# Nanobody side chains on the helical face of a DUF6922 protein

The surface this nanobody covers is mostly helical, with a stretch of hydrophobic side chains alongside several glutamates and a lysine. It belongs to a DUF6922 domain-containing protein from the bacterial candidate phyla.

Target sequence: MSPLTPQSVKAVLWSYDLNTIEVQKDKKILISQVLNFGSEEAIKWLFKQYSFEVVEQIANTIPLFQWNKKSLSLWKIILSINPKNRIT

Starting nanobody: EVQLVESGGGLVQPGGSLTLSCAASGSDDIIFKMAWYRQAPGKKRELVAGISTLGRTTYMDSVKGRFTISRDNAKNSVYLQMNSLRAEDTAVYYCTADVLLFSFLKVYQYWGQGTLVTVSS

Predicted complex (target, then binder):
């Protein structure tokens, strides 16, 4: 993971090997973890890396059971998303 | 903070057209929705049209088919094309922007000062 990535972003990737995470490849992991657990700095960084469209599209793919309920309350309003539980 | 600058209001005859414009400036925060409200004398303020960053639109029933909301994300601008204007469309029109404030992770709505549209013979 890039040394320019803020510590606040790395802090929400506790279950991932940072050596294997790449911004272009792992957008679903980054978007999911930062929207659910990210601080102000991490969220600001996220929207510098990805367009609003990309964040919304990916957020719509996150099943309801993977969302933190308080975070989802905010992001439902901002991203106009309605996550559902889905079996893949 | 976000500042909203409206333009395009004026006097127009029934059946005429106007285009309202609104430009947002002054913040790195995310504007995720822009809208037009209006208030006629003696009436409550009402939502006329709204548009999300992805272009999803809503309209009040009485303007559907006559008004079109559009956006230019590069300019942080929203437009309201008003066609087939009627006397009942006379109002002050307000631009709004719904914003994620990063500092508080809160939604806040900013309002413009309004632009007068008068539809009269």

All the structures here are computational predictions, and each outcome comes from scoring the modelled interface, with nothing measured at the bench. Each trial puts a mutation into the template, meaning the best design so far. Numbering runs sequentially along each chain and follows no antibody scheme.

## CDR3 against the target's helices

Trial 1 changes the binder's leucine 100 to phenylalanine, and predicted binding is much stronger. The leucine rests against the target's Trp75 and Ile78, while the ring keeps those partners and also reaches Ile43 and Leu74. A larger, flat side chain probably fills this hydrophobic patch more completely. Nearby, binder Ser103 gains a hydrogen bond to target Glu40, and binder Leu105 loses its packing against target Ile43. Phe100 joins the template.

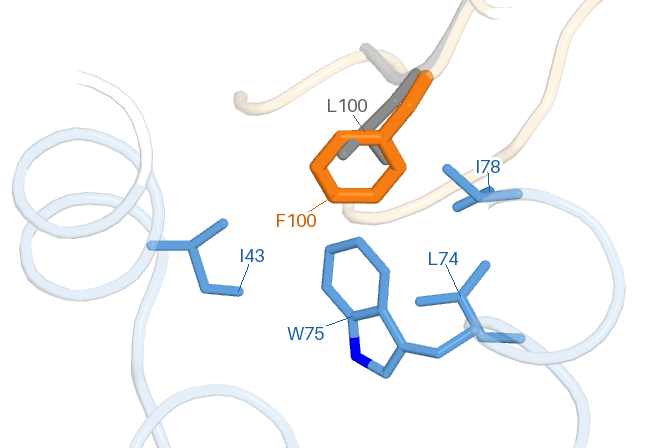
Leucine 100 (gray, old) to phenylalanine (orange, new), with target Ile43, Leu74, Trp75 and Ile78 in blue. Only one of the repeated predictions is pictured each time, with dashes for its possible hydrogen bonds; some don't hold up in repeat predictions, and the text doesn't count them.

Trial 2, phenylalanine 102 to leucine, underperforms in silico. The ring lies against target Glu40, Ile43 and Lys44, whereas leucine meets Lys44 and Phe47, and the nanobody shifts its position. Hydrogen bonds form elsewhere, but the losses include the salt bridge from binder Arg56 to target Glu56. The ring may help set how the whole binder sits.

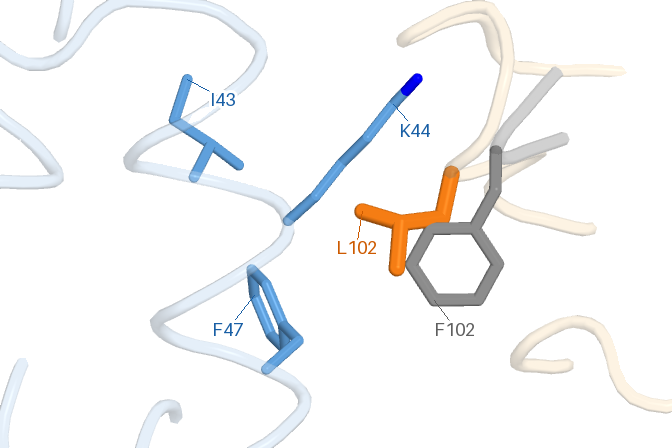
Phenylalanine 102 to leucine, with the old binder laid onto the new pose, beside target Ile43, Lys44 and Phe47.

## CDR1 and CDR2 around the target's Phe52

In trial 3, changing phenylalanine 32 to tyrosine in CDR1 leaves predicted binding about the same. Either ring sits against target Phe52, Ile77 and Ile78, so the hydroxyl seems to be tolerated without adding anything. The template keeps Phe32.

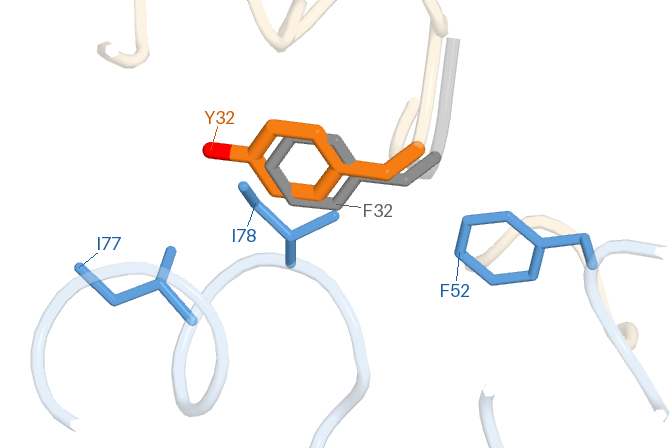
Phenylalanine 32 to tyrosine, with target Phe52, Ile77 and Ile78.

Trial 4 takes phenylalanine 32 to glycine, and the variant is predicted to bind worse. The ring's contacts dwindle to a graze of target Ile78, and the hydrogen bond from binder Ser103 disappears. Binder Asp98 now meets target Ile77, but this and other new contacts apparently cannot replace the missing hydrophobic surface.

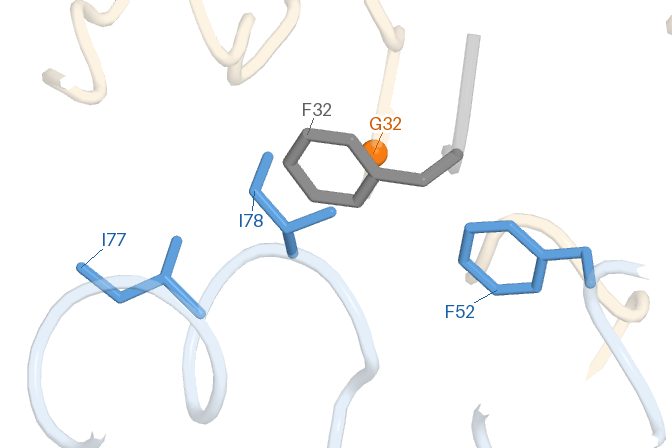
Phenylalanine 32 to glycine, beside target Phe52, Ile77 and Ile78.

Leucine 54 to tyrosine, the CDR2 mutation of trial 5, is inferior by the score. Leucine contacts target Glu53 and Glu56, while tyrosine contacts Phe52 and Glu53 and hydrogen bonds to the Glu53 backbone. The bulkier ring may fit poorly enough to outweigh that bond.

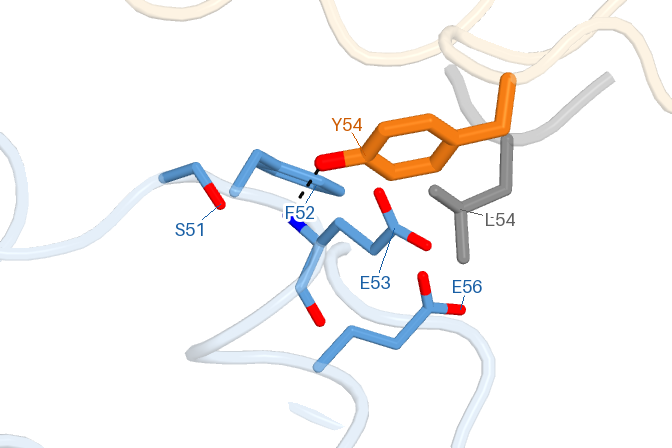
Leucine 54 to tyrosine, with target Ser51, Phe52, Glu53 and Glu56.

Trial 6 changes the binder's threonine 53 to lysine and outperforms the template in silico. Both residues lean on target Phe52, and no new salt bridge appears, so the contacts alone don't explain the gain. One possibility is that lysine's long hydrocarbon stem covers the ring better. Lys53 is carried forward alongside Phe100.

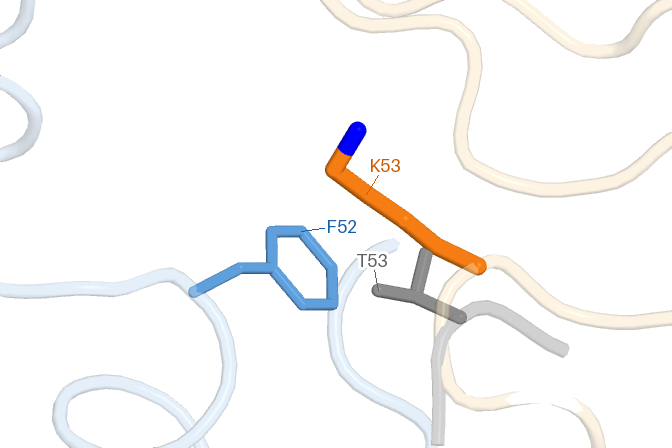
Threonine 53 to lysine, next to target Phe52.

## CDR2 and CDR3 where charged and hydrophobic surfaces meet

With phenylalanine 102 to arginine in trial 7, predicted binding is far weaker. The model cannot place this variant reliably, so there are no new contacts to interpret. Target Glu40 might look like a partner for arginine, but Lys44 and Ile43 share the site and probably favor an uncharged, hydrophobic neighbor.

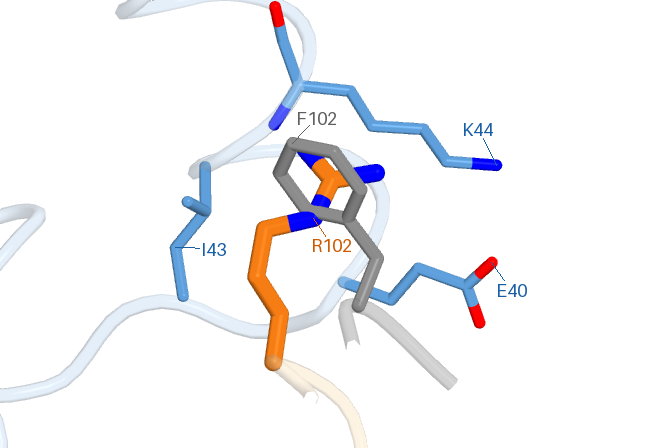
Phenylalanine 102 to arginine, with the variant laid onto the earlier design's pose, beside target Glu40, Ile43 and Lys44.

Trial 8, leucine 54 to tryptophan, underperforms by a wide margin in silico. In this template the leucine touches target Phe52 and Glu53. Tryptophan keeps both and adds packing and a hydrogen bond with Glu56, so the contacts don't account for the drop. As with tyrosine, accommodating a large ring may cost more than its interactions return.

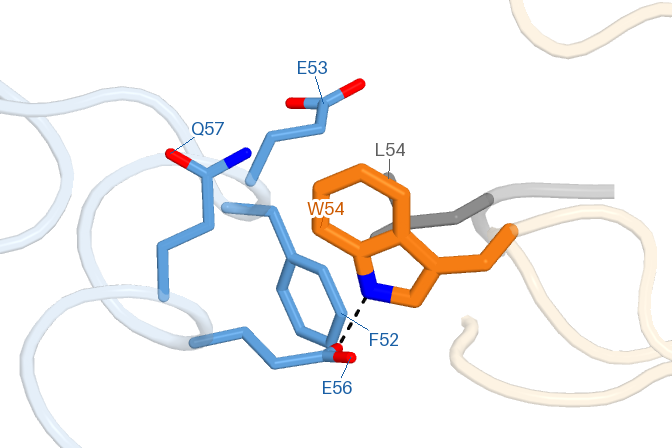
Leucine 54 to tryptophan, with target Phe52, Glu53, Glu56 and Gln57.

Trial 9 turns lysine 53 to leucine and is about level by the score. Leucine still covers target Phe52, although binder Phe32 loses contact with that ring. This suggests that the positive charge is dispensable. Lys53 stays in the template.

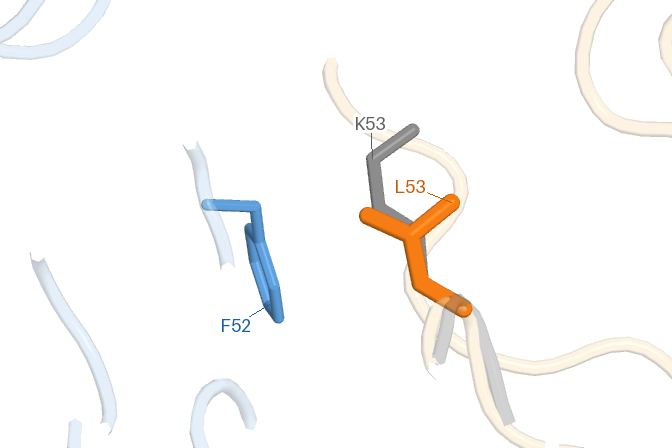
Lysine 53 to leucine, beside target Phe52.

## Along the CDR3 loop

Changing valine 107 to proline in trial 10 makes little difference to predicted binding. Valine touches target Ile78, and proline touches Leu74 instead. That looks like an even exchange of small hydrophobic contacts, and Val107 is retained.

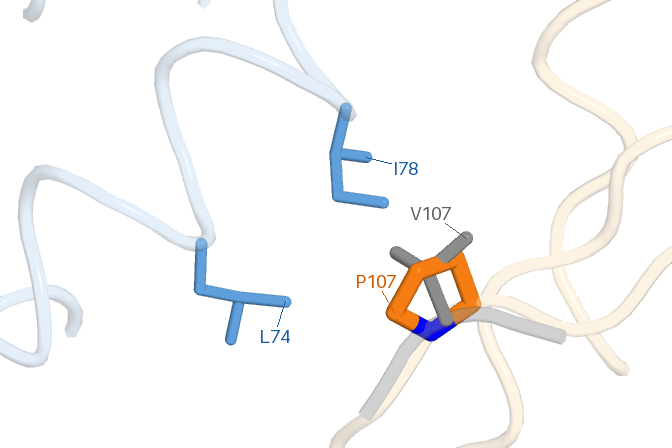
Valine 107 to proline, with target Leu74 and Ile78.

Trial 11, phenylalanine 102 to aspartate, is predicted to bind far worse. As with arginine, no dependable binding arrangement emerges. Aspartate removes the ring from target Ile43 and would put a negative charge near Glu40, and either could contribute.

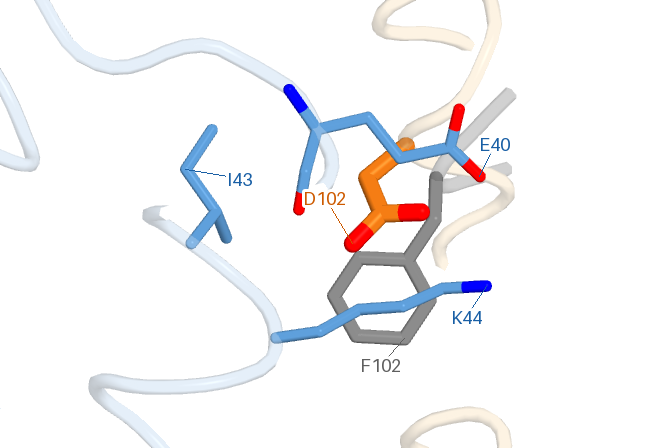
Phenylalanine 102 to aspartate, with target Glu40, Ile43 and Lys44.

In trial 12, serine 103 to glycine roughly matches the template in silico. The serine's hydrogen bond to target Glu40 gives way to a faint contact. That bond seems to be worth little, perhaps because water can satisfy the same groups. The template keeps Ser103.

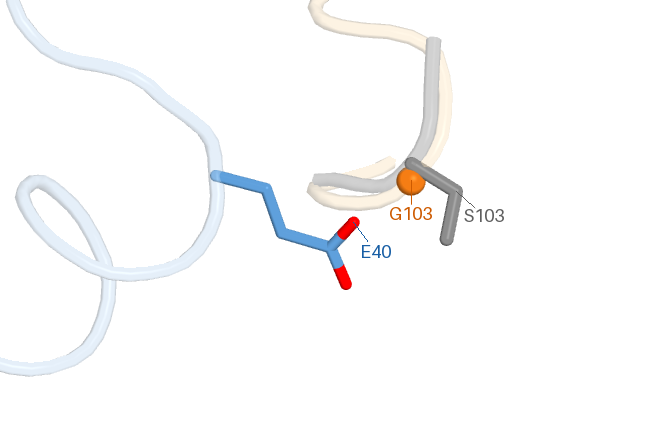
Serine 103 to glycine, next to target Glu40.

Trial 13 enlarges phenylalanine 102 to tryptophan, which is far inferior by the score. Tryptophan retains target Glu40, Ile43 and Lys44 and adds Phe47. However, binder Phe32 comes away from target Phe52, and binder Ser103 loses its hydrogen bond. The larger ring may disturb the fit across the interface, so aromatic character alone is apparently not enough.

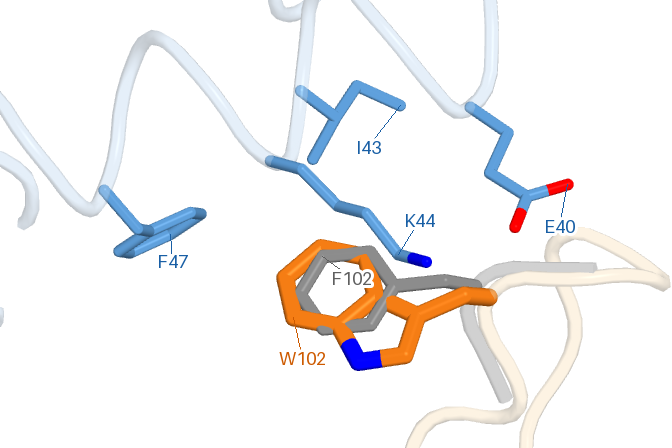
Phenylalanine 102 to tryptophan, with target Glu40, Ile43, Lys44 and Phe47.

Trial 14 reduces phenylalanine 102 to glycine, and predicted binding is much weaker. Glycine only brushes target Glu40, giving up Ile43 and Lys44, and binder Phe32 again loses target Phe52. Taken together, the variants at 102 suggest a site that needs both the size and the flat, nonpolar shape of phenylalanine.

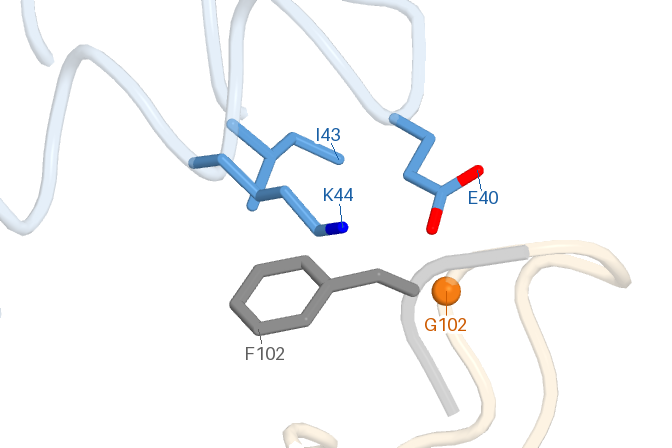
Phenylalanine 102 to glycine, beside target Glu40, Ile43 and Lys44.

## The patch formed by target Phe52, Ile77 and Ile78

Lysine 53 to methionine, in trial 15, is predicted to bind about equally well. The contact with target Phe52 persists. Since lysine, leucine and methionine perform alike, their advantage over threonine plausibly comes from a longer nonpolar reach. The template is unchanged.

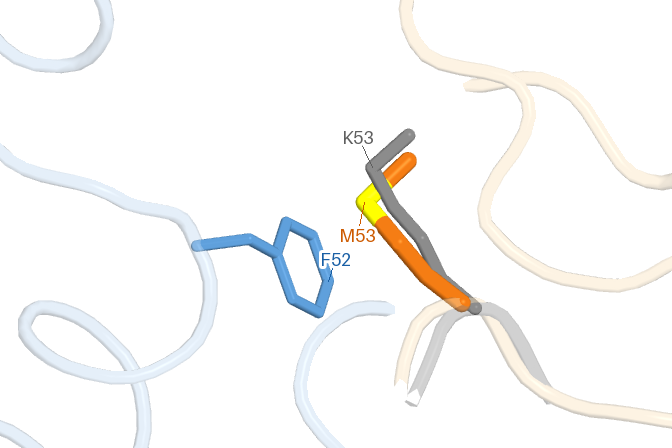
Lysine 53 to methionine, with target Phe52.

Trial 16 repeats phenylalanine 32 to tyrosine, now with Lys53 present, and again ties with the template in silico. Tyrosine holds target Ile77 and Ile78 but lets go of Phe52, which hints that the isoleucines are the more important partners here. Phe32 stays.

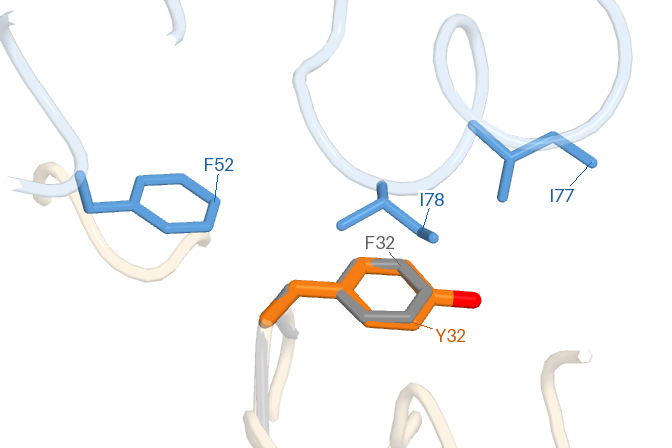
Phenylalanine 32 to tyrosine, shown against target Phe52, Ile77 and Ile78.

Trial 17 changes phenylalanine 32 to methionine and underperforms heavily in silico. Methionine keeps target Phe52 and Ile78 but misses Ile77, as glycine does. CDR3 also loosens, with binder Phe100 losing target Ile43, and binder Phe102 and Ser103 losing target Glu40. A rigid ring reaching Ile77 may steady the interface, though it is unclear why methionine costs more than glycine does on the earlier template.

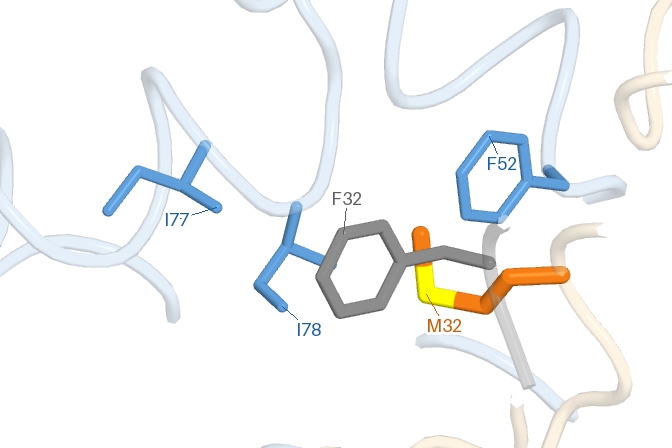
Phenylalanine 32 to methionine, with target Phe52, Ile77 and Ile78.

## CDR3 beside the target's Gly38 loop

In trial 18, leucine 105 to alanine makes predicted binding far weaker. The leucine only skims target Gly38, Glu40, Ile43 and Leu74, and alanine keeps just a light touch on Leu74. Such slight contacts don't readily explain so large a loss. Leucine may shield neighboring hydrophobic residues from water or support the shape of CDR3.

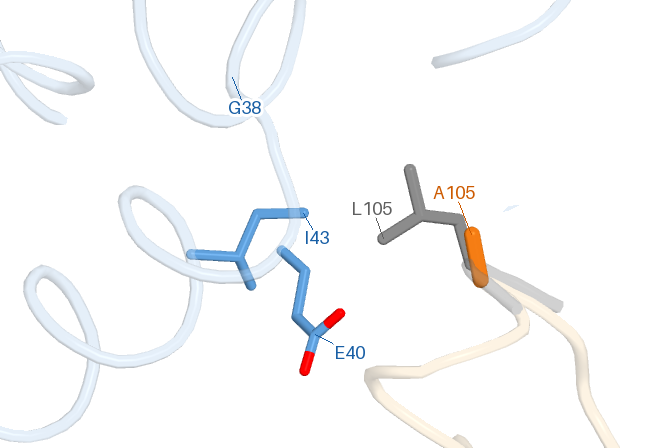
Leucine 105 to alanine, with target Gly38, Glu40 and Ile43.

## The interface as a whole

The best design in the series combines leucine 100 to phenylalanine with threonine 53 to lysine. It is predicted to bind far better than the start, with moderate confidence in the modelled interface.

Its sequence: EVQLVESGGGLVQPGGSLTLSCAASGSDDIIFKMAWYRQAPGKKRELVAGISKLGRTTYMDSVKGRFTISRDNAKNSVYLQMNSLRAEDTAVYYCTADVFLFSFLKVYQYWGQGTLVTVSS

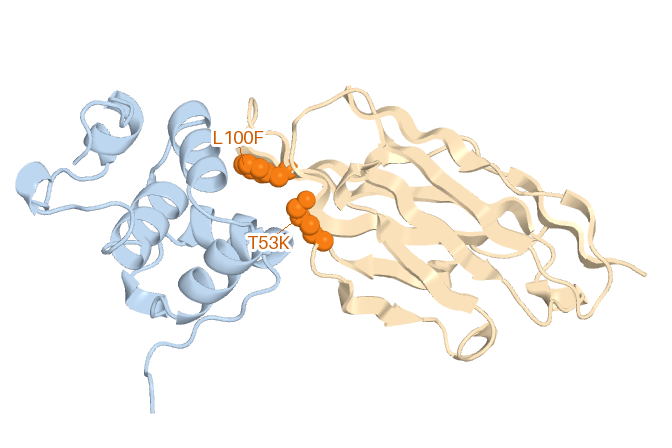
The final complex, with the target in pale blue, the binder in pale orange and the side chains that differ from the start as orange spheres.

The predictions favor a binder built around aromatic rings at positions 32, 100 and 102. Binder Phe100 covers target Ile43, Leu74, Trp75 and Ile78, while phenylalanine or tyrosine at 32 covers target Ile77 and Ile78. Binder Phe102 lies along target Glu40, Ile43 and Lys44, and no replacement tried there matches it.

Around those rings, the predictions favor lysine, leucine or methionine at binder position 53 against target Phe52, and leucine at both 54 and 105. Positions 103 and 107 look more forgiving, accepting glycine and proline respectively. The changes to avoid are charged, smaller or larger residues at 102, loss of the ring at 32, trimming 105 to alanine, and bulky aromatics at 54, even when they add a hydrogen bond.